# Stepwise mutation of an antibody Fv against a LigA domain protein

The target was an extradiol ring-cleavage dioxygenase LigAB LigA subunit domain-containing protein from Chloroflexota.

Target sequence: MSSLQLNAIATRALLDNQFQAAILNGPRRERLNDFDLSEEEIEAVMSIEAPNVDLFIRRLGHLMTTPHLAA

Starting Fv, with VH and VL each numbered sequentially: VH: QVQLVQSGAEVKKPGASVKVSCKASGYTFTDYLINWVRQATGQGLEWMGGMIVENGETGYAQKFQGRVTMTTNTAISTAYMELSSLRSEDTAVYYCVRQRNIFLPKDFGVALDPWGQGTLVTVSS VL: QSVLTQPPSASGTPGQRVTISCSGSSSNIGAFGVSWYQQLPGTAPKLLIYSNNKRPSGVPDRFSGSKSGTSASLAIGGLQSEDEADYYCAAADSSSNTLGVFGGGTRLTVL

The predicted pose of the binder on its target:
Amino acid sequence: MSSLQLNAIATRALLDNQFQAAILNGPRRERLNDFDLSEEEIEAVMSIEAPNVDLFIRRLGHLMTTPHLAA
Amino acid sequence: QVQLVQSGAEVKKPGASVKVSCKASGYTFTDYLINWVRQATGQGLEWMGGMIVENGETGYAQKFQGRVTMTTNTAISTAYMELSSLRSEDTAVYYCVRQRNIFLPKDFGVALDPWGQGTLVTVSS
Amino acid sequence: QSVLTQPPSASGTPGQRVTISCSGSSSNIGAFGVSWYQQLPGTAPKLLIYSNNKRPSGVPDRFSGSKSGTSASLAIGGLQSEDEADYYCAAADSSSNTLGVFGGGTRLTVL
């Protein structure tokens, strides 16, 4: 998975409250289409369950260190 | 080597605007974020805002919302910060700094490196 | 006022070990990695520590960092006169939507 796109998602989630709300409790897939992600990468991010932005970002980081996403 | 070189010192009157430039070299400009941080004389560091250079998206500290605009010209690897409606308390050294996001198993973190040399903006009547 | 709390000053003699504390909250140090910056007089800040305890290339190993709960600490062993500077901690903060909340800074004097 591209670290640039994950960096952009994490940064925007911290800085933009509307994006944060959409990614946590709203139309996450629609917001992810704003990024250059493969369908496999989108599905991986969609599988993240997090009640707040702190946990979302931590779990997003696990995608960068987990081989099943790179494959 | 990776470096950021900023435009020279500015003297402004209250109510004016200032635009500081920050030219990057030694790395792929669009691969990282740029932040602006200021420091009033004898004071600490204050984050003003940041930009995702790749797509131009910005986030500003609430204190500066409505007065600050951050832009880039990627063709010349240059970032800009414009601060309007200047007041005497805006007298400070303004730094641009490159941001790297670090994803760790337990903690997301930010590293700010390198810093520009700073641009003194003096606001006086 | 700074979001992260540091003592305003610290001191030591050459060869001693000095620590500088940084106190935050669950929305910053408790959730995100801490970085530390050294600012020598009249110069721009320089990255000393990132990700709580990692040193960039060129930073001596006598500088070390740690984090416990919502607090972080910078330790400087084998103190040298050139370590006289201002030191800042920083972290992202989810409650104020910032990538860089800073401590108020600690001025280290080498006696």

All structures and effects on binding described here were predicted by computation and would have to be checked by experiment.

## Step 1: D to I at VH position 31

VH D31, in CDR-H1, rested against target L4. With isoleucine there, the model rated the Fv about as likely to bind as before, and the parent was kept. A hydrophobic side chain could in principle suit leucine, but the complex was too uncertain to show such a contact.

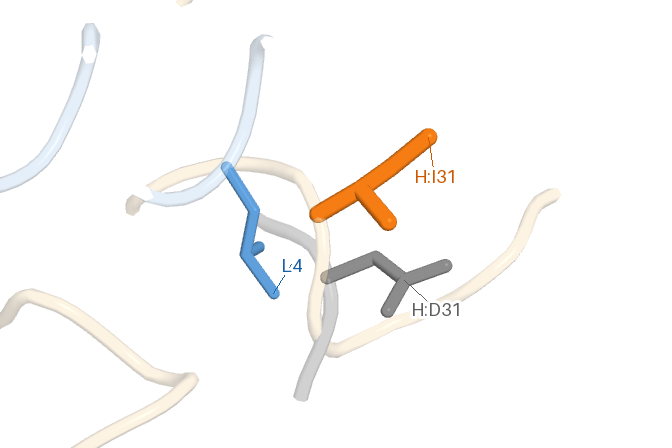
D to I at VH position 31, with the old side chain in gray, the new one in orange and target L4 in blue. Throughout, dashed lines are the polar contacts of just the one model drawn; some don't hold up in repeat predictions, and the text doesn't count them.

## Step 2: R to L at VH position 100, F to V at VH position 108, S to R at VL position 94

In CDR-H3, VH R100 had no stable target contact, while VH F108 packed against target A10, L14 and I57. VL S94, in CDR-L3, hydrogen-bonded to target D54. By the model, the triple mutant was far more likely to bind, and it became the parent.

VL R94 formed a salt bridge with target D54, and VH V108 lay against target R58. VH I52 gained contacts with target R12 and L15, and the VH I102 backbone hydrogen-bonded to target N7. Hydrogen bonds from VH N101, VH K106 and VL N97 to target T11, R58 and L14, respectively, were lost. The new charge pair plausibly helped, but no mutation was tested alone.

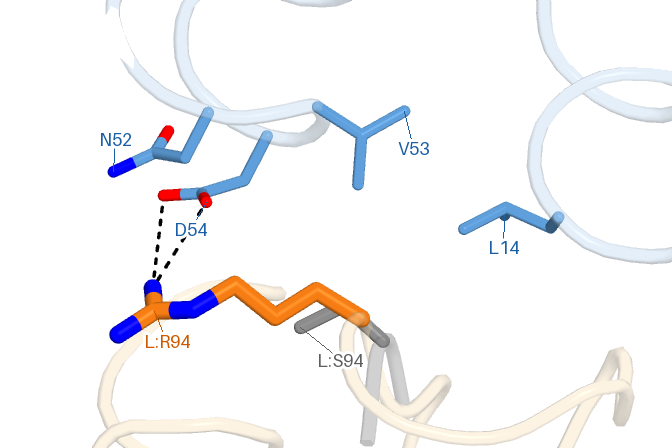
S to R at VL position 94, with target L14, N52, V53 and D54.

## Step 3: F to Q at VH position 103

VH F103, in CDR-H3, sat between two helical stretches, touching target L6, N7, A10, I57, L60, G61 and M64. Glutamine left the Fv far less likely to bind in the model and was discarded. No reliable complex emerged, but a flexible polar side chain was probably a poor substitute for a ring in this largely nonpolar pocket.

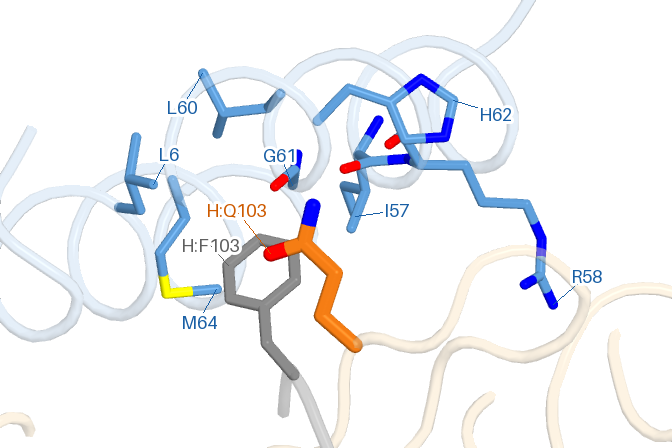
F to Q at VH position 103, overlaid on the parent's pose, with target L6, I57, L60, G61 and M64.

## Step 4: E to D at VH position 57, R to W at VL position 94, N to I at VL position 97

VH E57, in CDR-H2, formed a salt bridge with target R12, close to the like-charged target D16. VL R94 paired with target D54, and VL N97 hydrogen-bonded to the backbone of target N17. The model judged this combination much less likely to bind, so the parent stood. Its contacts could not be assigned. Shortening the acid and replacing two polar partners with hydrophobic ones could have disrupted any of these interactions.

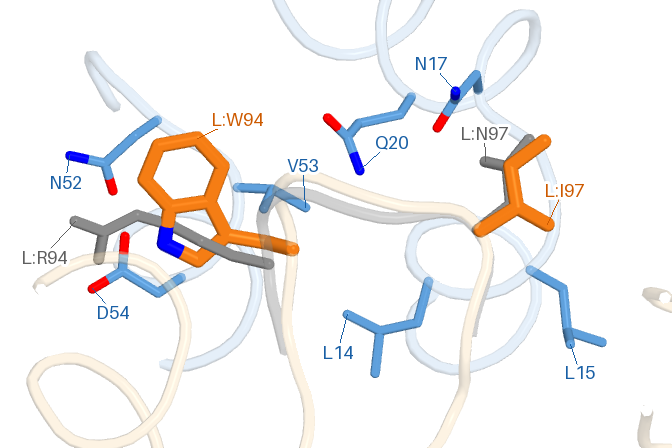
R to W at VL position 94 and N to I at VL position 97, with target L14, L15, N17, V53 and D54.

## Step 5: G to K at VL position 33

VL G33, in CDR-L1, only grazed target R58. Binding was predicted to be far less likely with lysine, which was not retained. The Fv could not be placed with confidence. Added bulk, a positive charge near the target arginine or the loss of glycine's backbone freedom may have been responsible.

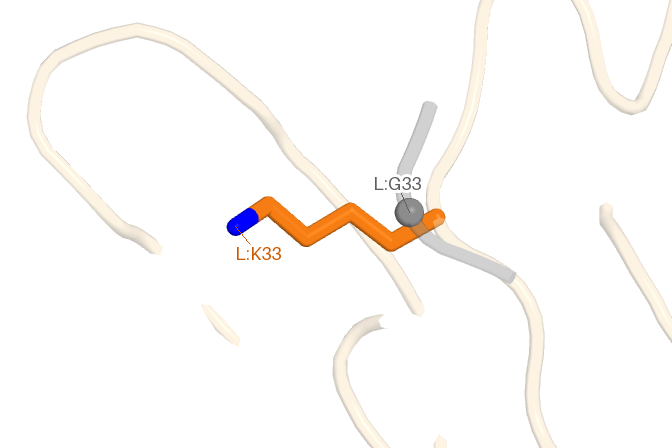
G to K at VL position 33, with no target residue near enough to draw.

## Step 6: A to S at VL position 31

VL A31 lay against target D54, and its backbone hydrogen-bonded to target R58. The serine variant was far less likely to bind, by the model, and was dropped. Its structure was uncertain, and the parent's contacts did not explain so large an effect from one added hydroxyl.

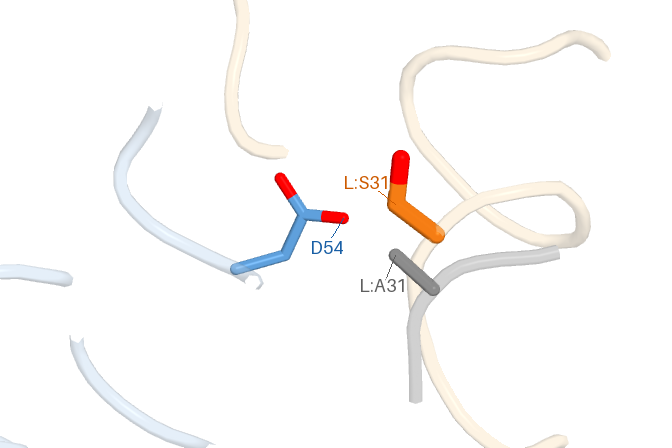
A to S at VL position 31, with target D54.

## Step 7: G to F at VH position 50

VH G50, in CDR-H2, made marginal contact with target L15. Phenylalanine made predicted binding much less likely, and glycine stayed. No dependable pose was obtained. The ring may have lacked room, since VH I52 and VL L99 already packed against that leucine.

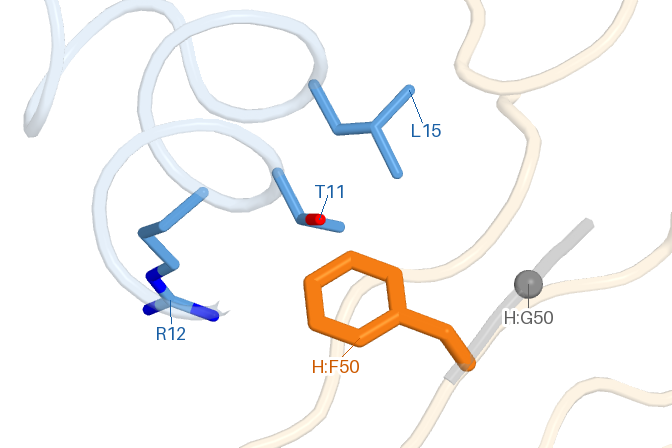
G to F at VH position 50, with target T11, R12 and L15.

## Step 8: K to G at VH position 106

VH K106, in CDR-H3, had no persistent contact with the target in the parent. The model found the glycine variant more likely to bind, and it was carried forward. VH G106 made no stable contact either, so direct interactions did not explain the gain. Glycine may have eased the loop's conformation or removed an unhelpful positive charge.

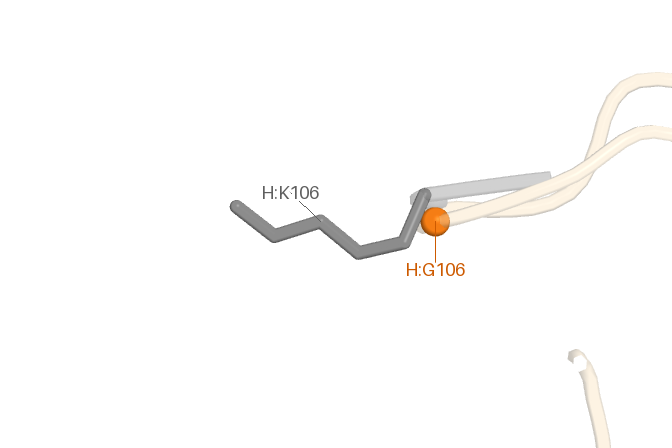
K to G at VH position 106, with no target residue close enough to show.

## Step 9: F to P at VH position 103

VH F103 still filled the pocket lined by target L6, A10, I57, L60 and M64. With proline, the Fv was far less likely to bind according to the model, and the parent was retained.

VH P103 merely brushed target S3, and the Fv shifted. VH Q99 gained a hydrogen bond to target T11 and VH P105 reached target T65, but VH I102 lost its packing against target T11. Target R58 lost both its salt bridge with VH D107 and its contact with VH V108. As with glutamine, removing the ring from the pocket was the likely cause, perhaps compounded by proline's rigid backbone.

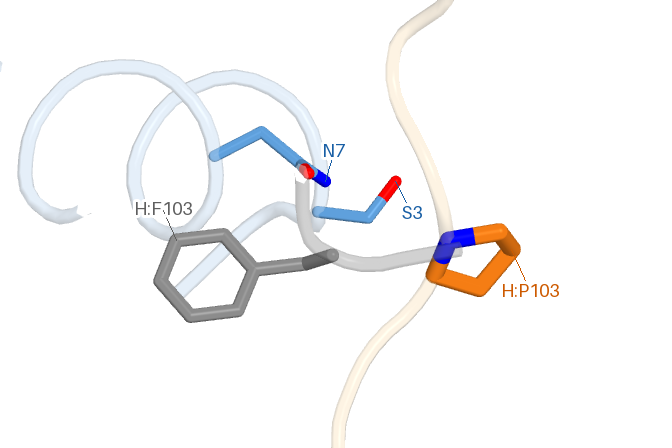
F to P at VH position 103, with the parent overlaid on the new pose beside target S3 and N7.

## Step 10: L to Y at VL position 99

VL L99, in CDR-L3, covered the helical patch formed by target T11, L14 and L15. The model rated the tyrosine variant far less likely to bind, and it was set aside. Although its placement was unresolved, a longer, rigid side chain with a polar tip probably fitted this mostly hydrophobic patch poorly.

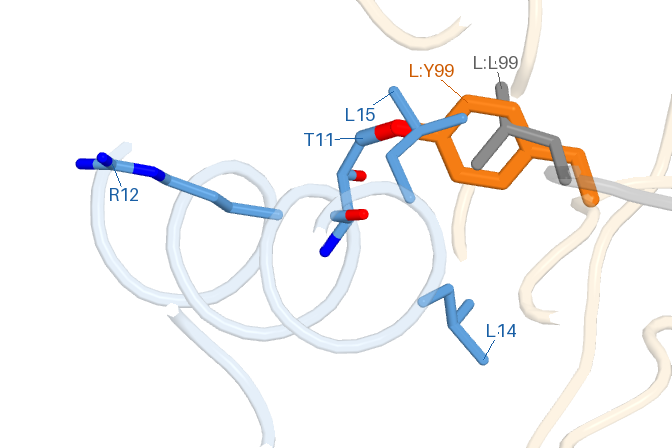
L to Y at VL position 99, with target T11, R12, L14 and L15.

## Step 11: N to P at VH position 101, R to D at VL position 94, N to G at VL position 97

VH N101 hydrogen-bonded to the backbone of target S3 and touched target N7. VL R94 paired with target D54, while VL N97 only skimmed target L14, L15 and N17 in this parent. Together the mutations made binding far less likely in the model, and none was kept. The predicted complex was unreliable. Aspartate facing target D54 would be expected to turn attraction into repulsion, though proline and glycine could also have disturbed their loops.

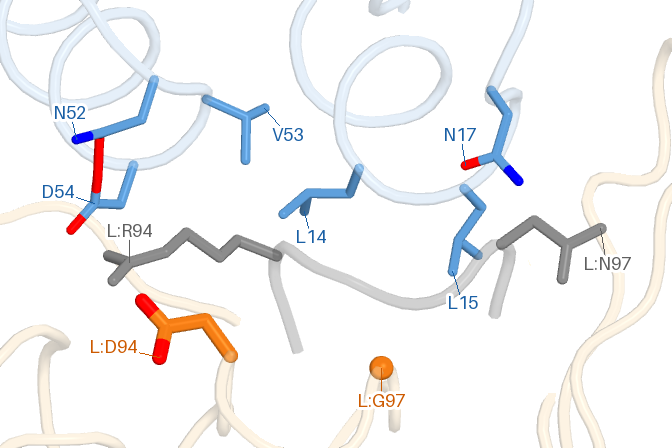
R to D at VL position 94 and N to G at VL position 97, with target L14, L15, N17, V53 and D54.

## Step 12: E to Q at VH position 57, I to N at VH position 102, D to W at VL position 93

VH E57 held its salt bridge with target R12. VH I102 packed against target T11 and hydrogen-bonded through its backbone to target N7, and VL D93 lightly touched target L14. This variant was much less likely to bind, by the model, and the parent remained.

VH Q57 still touched target R12, but with a hydrogen bond in place of the salt bridge. VH N102 only grazed target N7, VL W93 gained no real packing against target L14, and VL F32 lost contact with target I57. Losses in both charge pairing and hydrophobic contact probably contributed.

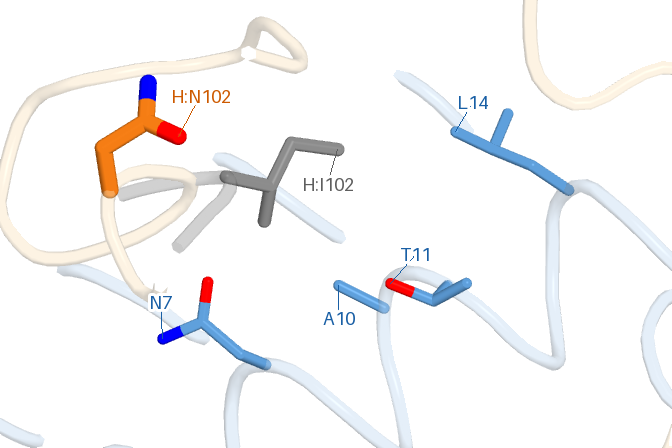
I to N at VH position 102, with target N7, A10, T11 and L14.

## Step 13: F to I at VH position 103, D to I at VH position 107, D to R at VL position 93

VH F103 occupied the nonpolar pocket, VH D107 formed a salt bridge with target R58, and VL D93 just reached target L14. Predicted binding became far less likely, and the mutations were rejected. The new contacts could not be determined. Isoleucine may have underfilled the pocket and the lost salt bridge may have added to the cost, but the individual effects were not separable.

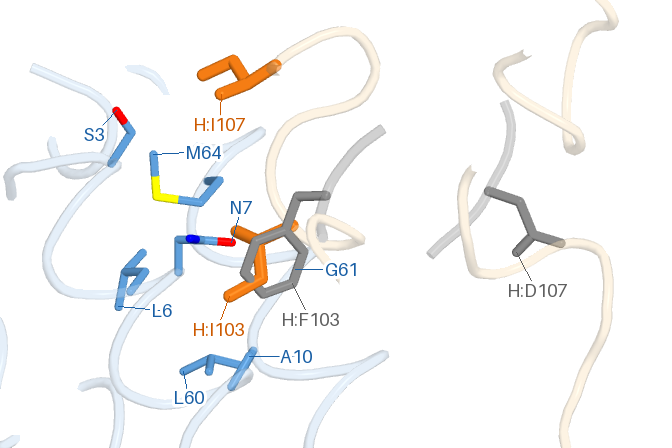
F to I at VH position 103 and D to I at VH position 107, with target L6, N7, A10, L60, G61 and M64.

## Step 14: L to R at VL position 99

VL L99 remained against target T11, L14 and L15. By the model, arginine left the Fv far less likely to bind, so leucine was kept. The variant had no well-defined pose. Taken with tyrosine, it suggested that this site disfavored side chains larger and more polar than leucine.

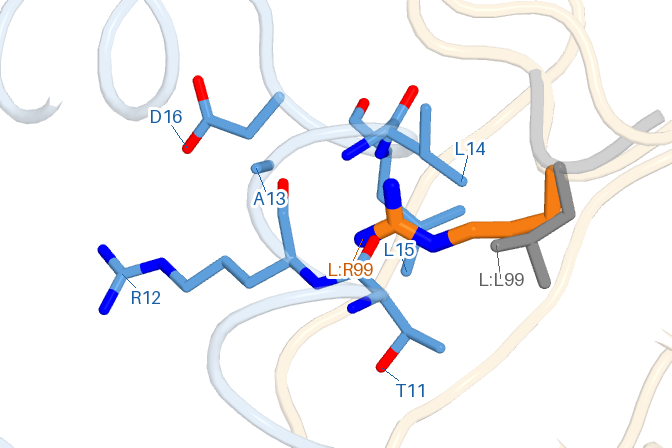
L to R at VL position 99, overlaid on the parent's pose, with target T11 through D16.

## Step 15: E to M at VH position 54

VH E54, in CDR-H2, lay against target L4 without forming a salt bridge to the target. The methionine variant was more likely to bind in the model and became the parent. VH M54 packed against target Q5, while VH D31 regained contact with target L4. An uncharged, flexible side chain probably suited this neutral stretch of helix better than an acid.

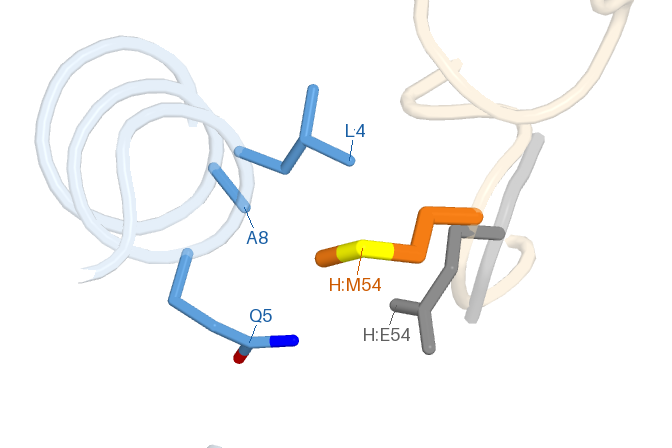
E to M at VH position 54, with target L4, Q5 and A8.

## Step 16: Y to D at VH position 32, I to L at VH position 52, I to S at VH position 102

VH Y32 had no lasting target contact. VH I52 lay across target A8, T11, R12 and L15, and VH I102 engaged target N7 and T11. The model found binding far less likely for this combination, which was not adopted.

VH D32 remained without a stable contact, VH L52 kept only target A8, and VH S102 scarcely reached target N7. As the Fv shifted, VH M54 moved from target Q5 to A8, and VH F103 lost target L6 and I57. New backbone hydrogen bonds from VH F103 and L104 to target N7 apparently failed to offset the lost packing, though no single mutation could be blamed.

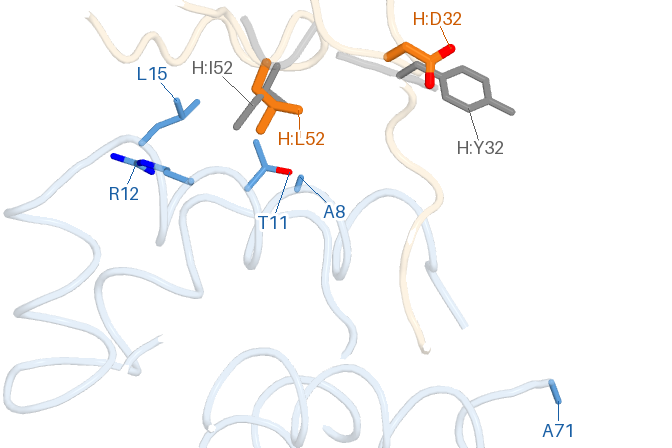
I to L at VH position 52 and Y to D at VH position 32, with target A8, T11, R12 and L15.

## Final design and interface preferences

The best design came from step 15 and was, by the model, far more likely to bind than the starting Fv, with a confidently predicted interface. In VH it carried E to M at position 54, R to L at position 100, K to G at position 106 and F to V at position 108. In VL it carried S to R at position 94.

Final sequence: VH: QVQLVQSGAEVKKPGASVKVSCKASGYTFTDYLINWVRQATGQGLEWMGGMIVMNGETGYAQKFQGRVTMTTNTAISTAYMELSSLRSEDTAVYYCVRQLNIFLPGDVGVALDPWGQGTLVTVSS VL: QSVLTQPPSASGTPGQRVTISCSGSSSNIGAFGVSWYQQLPGTAPKLLIYSNNKRPSGVPDRFSGSKSGTSASLAIGGLQSEDEADYYCAAADRSSNTLGVFGGGTRLTVL

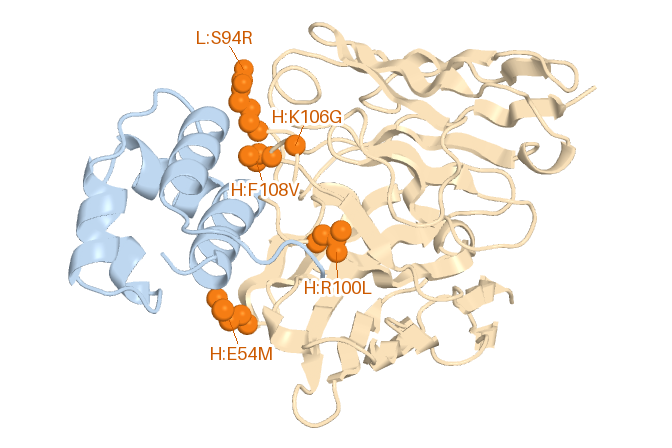
The final complex, with the target in pale blue, the Fv in pale orange and side chains that differ from the start as orange spheres.

The predictions favored a hydrophobic center flanked by complementary charges. The clearest preferences were for phenylalanine at VH 103, between the target's helices, and leucine at VL 99, against target T11, L14 and L15. Isoleucines at VH 52 and 102 extended that packing, and VH E57, VH D107 and VL R94 paired with target R12, R58 and D54, respectively, although these positions were changed only in combinations. At the periphery, the model preferred methionine to glutamate at VH 54 and glycine to lysine at VH 106.

The predictions argued against removing the ring at VH 103, placing larger polar residues at VL 99, or enlarging the small residues at VH 50, VL 31 and VL 33. They also disfavored every combination that altered a salt-bridging residue.